The chemical problem at this site is how to bury scattered hydrophobic side chains on a surface made largely of loops, where backbone groups lie exposed and arginines sit close by. The target is a nucleotidyltransferase family protein, and the binder is a 75-residue miniprotein. All structures and binding effects described here come from calculation, not from experiments at the bench.

Target sequence: MPDEPAEFDPTAILRVLDAREVKFVVVGGVSGNLHGSTTLTEDIDIIYARDRQNLERLAAALRDLRATLRGAPENLPFKLDAATLRAGMNFTFSTRLGPLDCIGEASGGFTYENLVGNAEPYPVSGMTVVAASLDDLIRMKRAAGRTKDRIEVENLSALREVRDKRRPKA

Starting binder: SLAELLLRIFRTPRAMLLSGLTPEEFRREKRRFVREVERLSGMKELARWTHRQLNRQFVVKYGEPSPDADEDPLR

In the starting model, the binder's helix 1 lays L2, A3, L6 and F10 over a patch formed by target L69, L76, P77, F78, T84 and F91, while binder R14 and L17 reach target M89. From helix 3, binder L46 and W49 cover the target loop running from L69 to L76, and V60 meets target A106. Each round tests one mutation against the working design, meaning the best one so far.

## Round 1: P65→E

The mutation P65→E, in the loop after helix 3, is predicted to stabilize the complex. Proline has no consistent contact with the target, whereas glutamate lies against target R146, and binder V59 now reaches that arginine too. A carboxylate is a natural neighbor for a guanidinium group, although removing proline may also help by freeing the loop. E65 joins the working design.

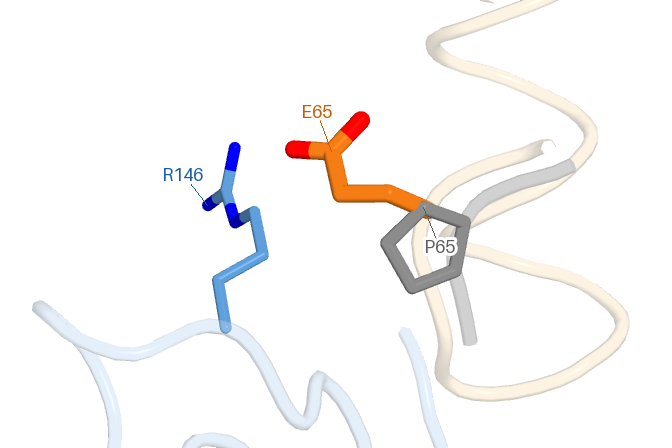
P65→E beside target R146, with the old side chain in gray, the new one in orange and target residues in blue. Each close-up shows one of several predicted models, with close polar atoms joined by dashes; the text follows the consensus of the predictions, so the two can differ.

## Round 2: L6→F

With L6→F in helix 1, the modelled interaction gets weaker. The ring touches target L76, P77 and F78, just as leucine does. Binder F10 gains target A87, but binder A3 loses target P77 and binder L17 loses target E105. The bulkier residue may nudge the helix out of position without finding a new partner of its own. L6 stays.

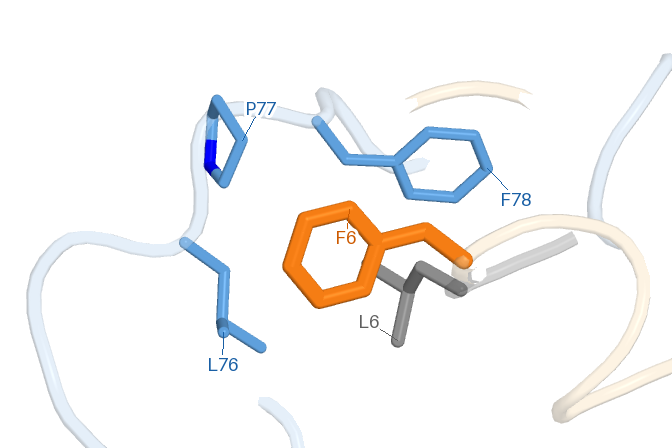
L6→F with target L76, P77 and F78.

## Round 3: V60→E

The calculation disfavors V60→E in helix 3. Valine rests against target A106, while glutamate moves to target S107, makes a backbone hydrogen bond there and forms a salt bridge with target R146. Meanwhile, binder E65 loses R146 and binder L17 loses target E105, though binder W49 gains target P73. The new salt bridge seems to displace an existing contact with the same arginine, at the cost of a nonpolar fit. V60 is kept.

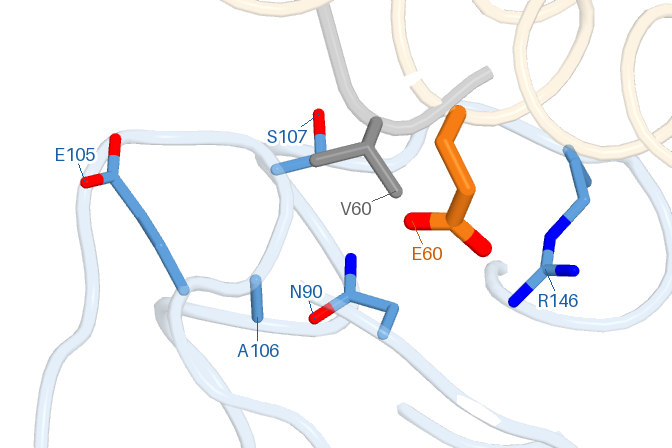
V60→E with target N90, E105, A106, S107 and R146.

## Round 4: L7→I

L7→I leaves the predicted binding essentially unchanged. From helix 1, leucine only grazes target T84 and A87. Isoleucine sits more firmly against T84, but binder R11 loses its contact with A87. This looks like an even trade at the rim of the interface, and the working design keeps leucine.

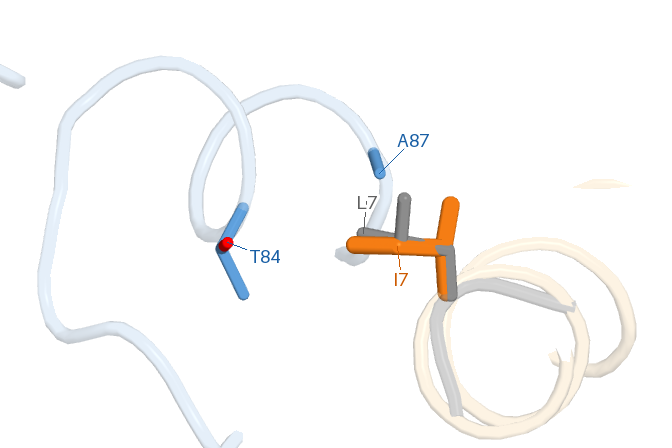
L7→I with target T84 and A87.

## Round 5: L46→Y

L46→Y is computed to be strongly unfavorable. Leucine in helix 3 nestles against target P73 and L76, but with tyrosine the model cannot place the binder reliably, so there are no new contacts to interpret. Plausibly, a rigid ring with a hydroxyl does not fit the space that leucine fills. The mutation is dropped.

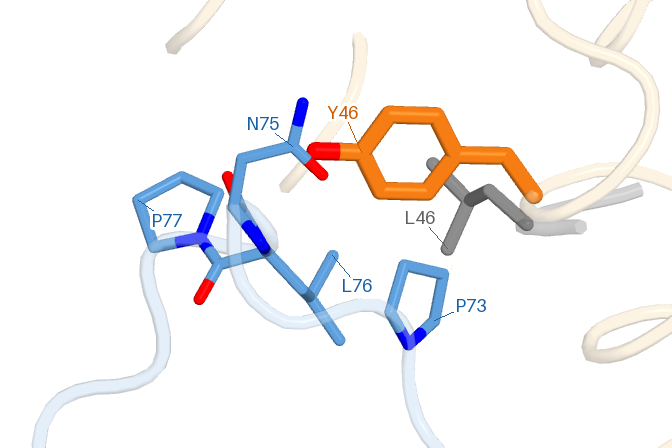
L46→Y with target P73, N75, L76 and P77.

## Round 6: L7→Y

The calculation is indifferent to L7→Y. In place of leucine's marginal contacts, tyrosine leans on target A87, which binder R11 again gives up. That such a large residue is tolerated suggests open space around this position. L7 remains.

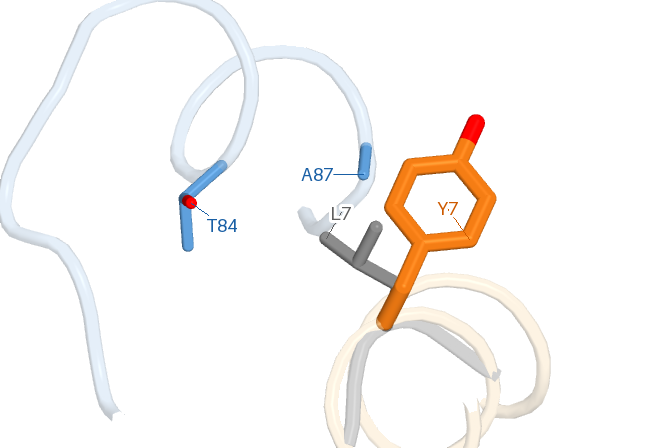
L7→Y near target T84 and A87.

## Round 7: A3→V

For A3→V, near the start of helix 1, the modelled interaction is about as strong as before. Both side chains touch target P77, so the two extra carbons bring no new partner. Alanine apparently does what is needed here, and it is retained.

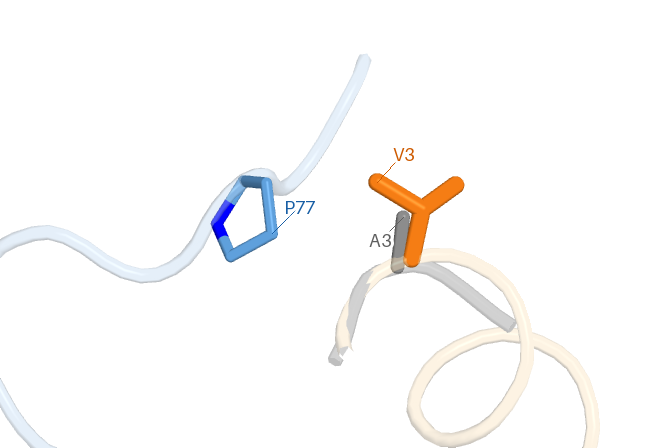
A3→V next to target P77.

## Round 8: Q57→H

Q57→H in helix 3 is favored by the calculation. Glutamine only brushes target N90, and histidine is similarly light on target M89 and N90, so direct contacts hardly explain the result. Elsewhere, binder F10 gains target A87 and binder L18 gains target M89, while binder L17 loses target E105. Histidine may act indirectly, by changing how helix 1 settles onto the target. The working design now carries E65 and H57.

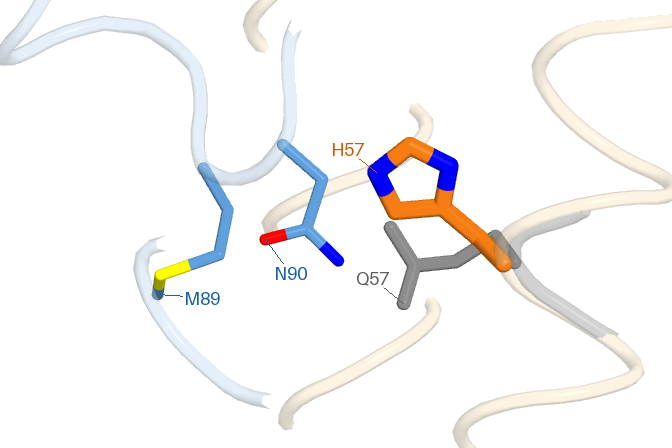
Q57→H with target M89 and N90.

## Round 9: R14→N

R14→N in helix 1 is predicted to destabilize the complex. Arginine lies along target G88 and M89, close to the like charge of target R50. Asparagine removes that charge, keeps both contacts and hydrogen bonds to the backbone of target A87 and G88, yet binder L18 loses M89. Arginine's long side chain may contribute more through packing than it costs in repulsion, and the new hydrogen bonds must compete with water. R14 stays.

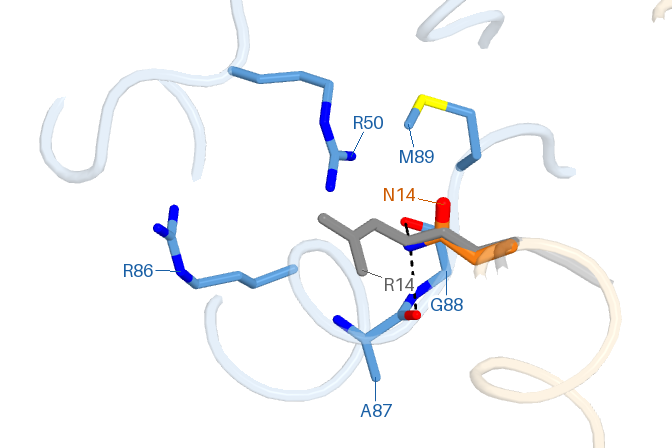
R14→N with target R50, R86, A87, G88 and M89.

## Round 10: L2→Y

Making L2→Y at the tip of helix 1 weakens the modelled interaction. Tyrosine touches target P77 as leucine does, but neighboring binder A3 loses its hold on that proline. Aromatic rings often stack well on proline, but this one may instead crowd the start of the helix away. The working design keeps L2.

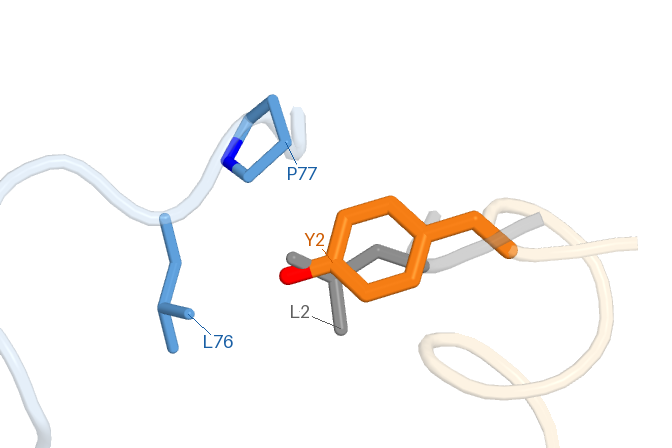
L2→Y with target L76 and P77.

## Round 11: E64→T

E64→T, in the loop after helix 3, is computed to be neutral. Glutamate and threonine both just skim target A144. Unlike the glutamate next door at binder position 65, this one has no evident charged partner on the target, which may be why its charge is dispensable. The mutation is not adopted.

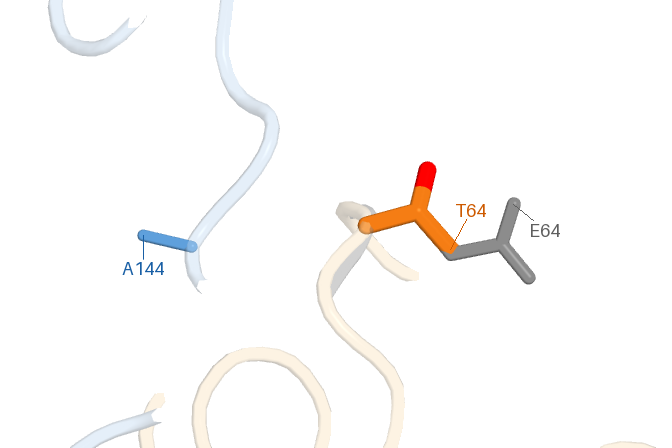
E64→T near target A144.

## Round 12: G63→E

The calculation strongly disfavors G63→E in the same loop. Glycine passes lightly over target A143, A144 and G145, while glutamate lies against target T147 and hydrogen bonds to it. Those contacts alone do not account for so large a penalty. Glycine can adopt backbone angles that other residues resist, and the turn out of helix 3 may depend on that freedom. G63 is retained.

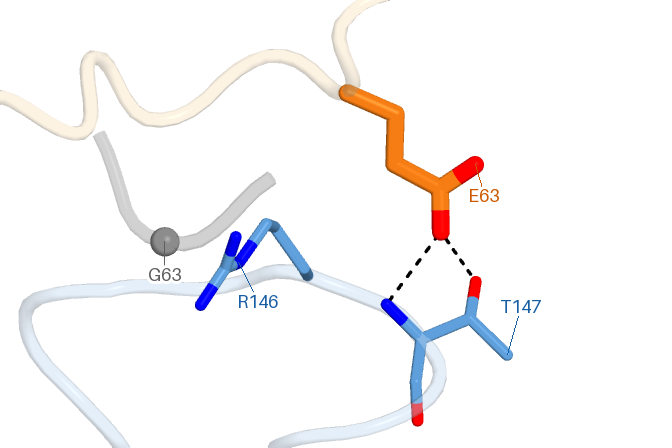
G63→E with target R146 and T147, the old binder overlaid on the new pose.

## Round 13: L46→M

L46→M is computed to be unfavorable. Methionine still reaches target L76 but loses target P73, whereas leucine spans both. Taken with the tyrosine result, this suggests that hydrophobicity is not enough here and that leucine's compact, branched shape matters. Leucine stays.

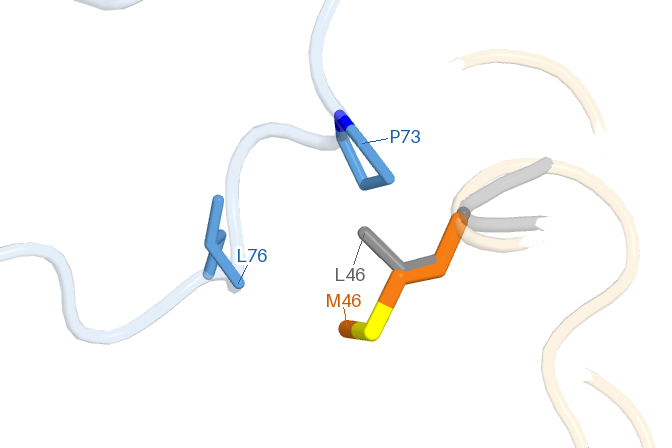
L46→M with target P73 and L76.

## Round 14: V60→H

The modelled interaction gets weaker with V60→H. Histidine gives up target A106, contacts and hydrogen bonds to target N90, and makes a backbone-to-backbone hydrogen bond with target S107. In addition, binder W49 gains target P73, binder H57 gains N90, and the backbone of binder G63 bonds to that of target G145. As with glutamate, extra contacts apparently fail to make up for losing a small side chain seated on A106. V60 remains.

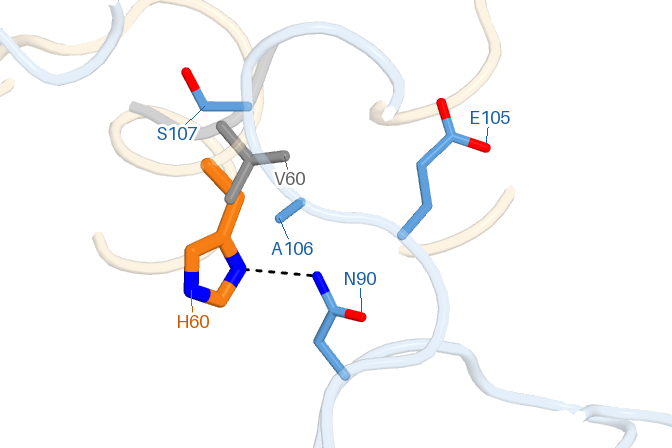
V60→H with target N90, E105, A106 and S107.

## Round 15: V60→T

V60→T is predicted neither to stabilize nor to destabilize the complex appreciably. Threonine has nearly the shape of valine and preserves the contact with target A106. Since a hydroxyl is tolerated, size and branching probably matter more here than strict hydrophobicity. Valine is kept.

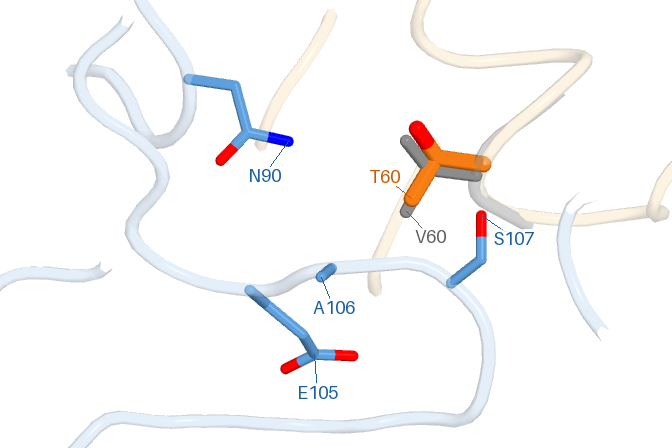
V60→T with target N90, E105, A106 and S107.

## Round 16: E64→Y

With E64→Y, the computed interaction holds steady. Even tyrosine makes only glancing contact with target A144, as glutamate does. Acidic, small polar and aromatic residues all behave alike, suggesting that this side chain faces mostly solvent. E64 stays.

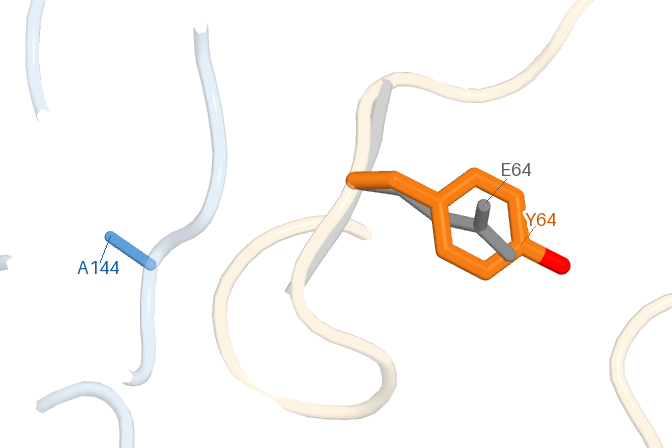
E64→Y near target A144.

## Round 17: L7→V

L7→V makes little difference to the calculation. The shorter valine lacks even leucine's faint contacts with target T84 and A87. Binder R11 also loses A87, and binder E45 loses target P73, which suggests that these peripheral contacts contribute little. The working design is unchanged.

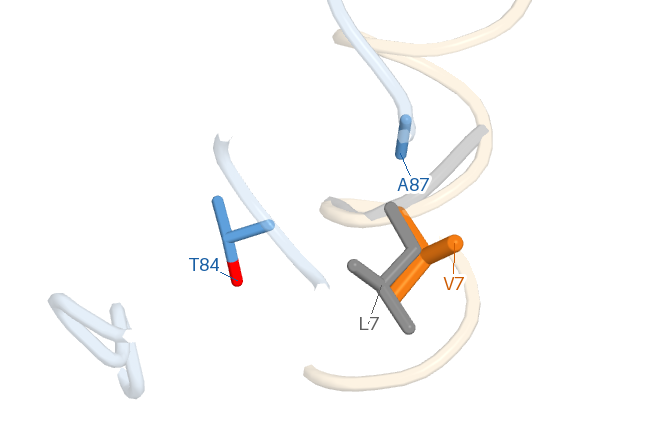
L7→V near target T84 and A87.

## Round 18: L6→V

L6→V is neither favored nor disfavored by the calculation. Valine keeps target L76 and F78 but lets go of target P77, which binder L2 and A3 still cover. The position seems to accept a smaller aliphatic residue more readily than the larger phenylalanine. Leucine is retained.

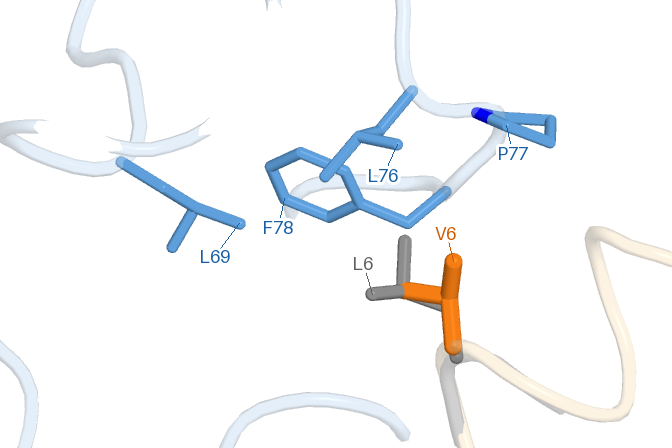
L6→V with target L69, L76, P77 and F78.

## The final design

The best design combines P65→E and Q57→H. It is predicted to bind far better than the starting sequence, and its interface is modelled with confidence. In this model, binder E65 forms a salt bridge with target R146, and binder R56 rests on target T92, near the like charge of target R70.

Final binder: SLAELLLRIFRTPRAMLLSGLTPEEFRREKRRFVREVERLSGMKELARWTHRQLNRHFVVKYGEESPDADEDPLR

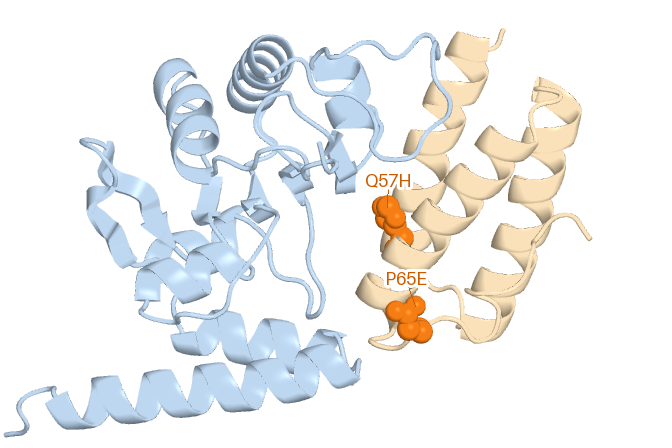
The final complex, with the target in pale blue, the binder in pale orange and the mutated side chains H57 and E65 as orange spheres.

## What this target wants

The predictions favor a hydrophobic center with closely matched shapes. Binder F10 sits among target L69, F78, T84, A87 and F91, while binder W49 and R52 hydrogen bond to the backbone of target R70 and G71, respectively. These three were not mutated, so their importance is inferred from the structure. Around them, the calculations prefer leucine at binder positions 2 and 46, leucine or valine at 6, and valine or threonine at 60. Arginine is favored over asparagine at 14, despite the nearby target R50.

Toward the binder's C-terminus, the predictions favor histidine at 57, glycine at 63 and glutamate at 65, facing target R146. Binder positions 3, 7 and 64 tolerate every substitution tried, with no computed gain.

The changes to avoid, by these calculations, are aromatic rings at binder positions 2, 6 and 46, methionine at 46, larger polar residues at 60 and glutamate in place of G63. An added hydrogen bond or salt bridge is not enough to improve predicted binding here, and is best judged together with the contacts it displaces.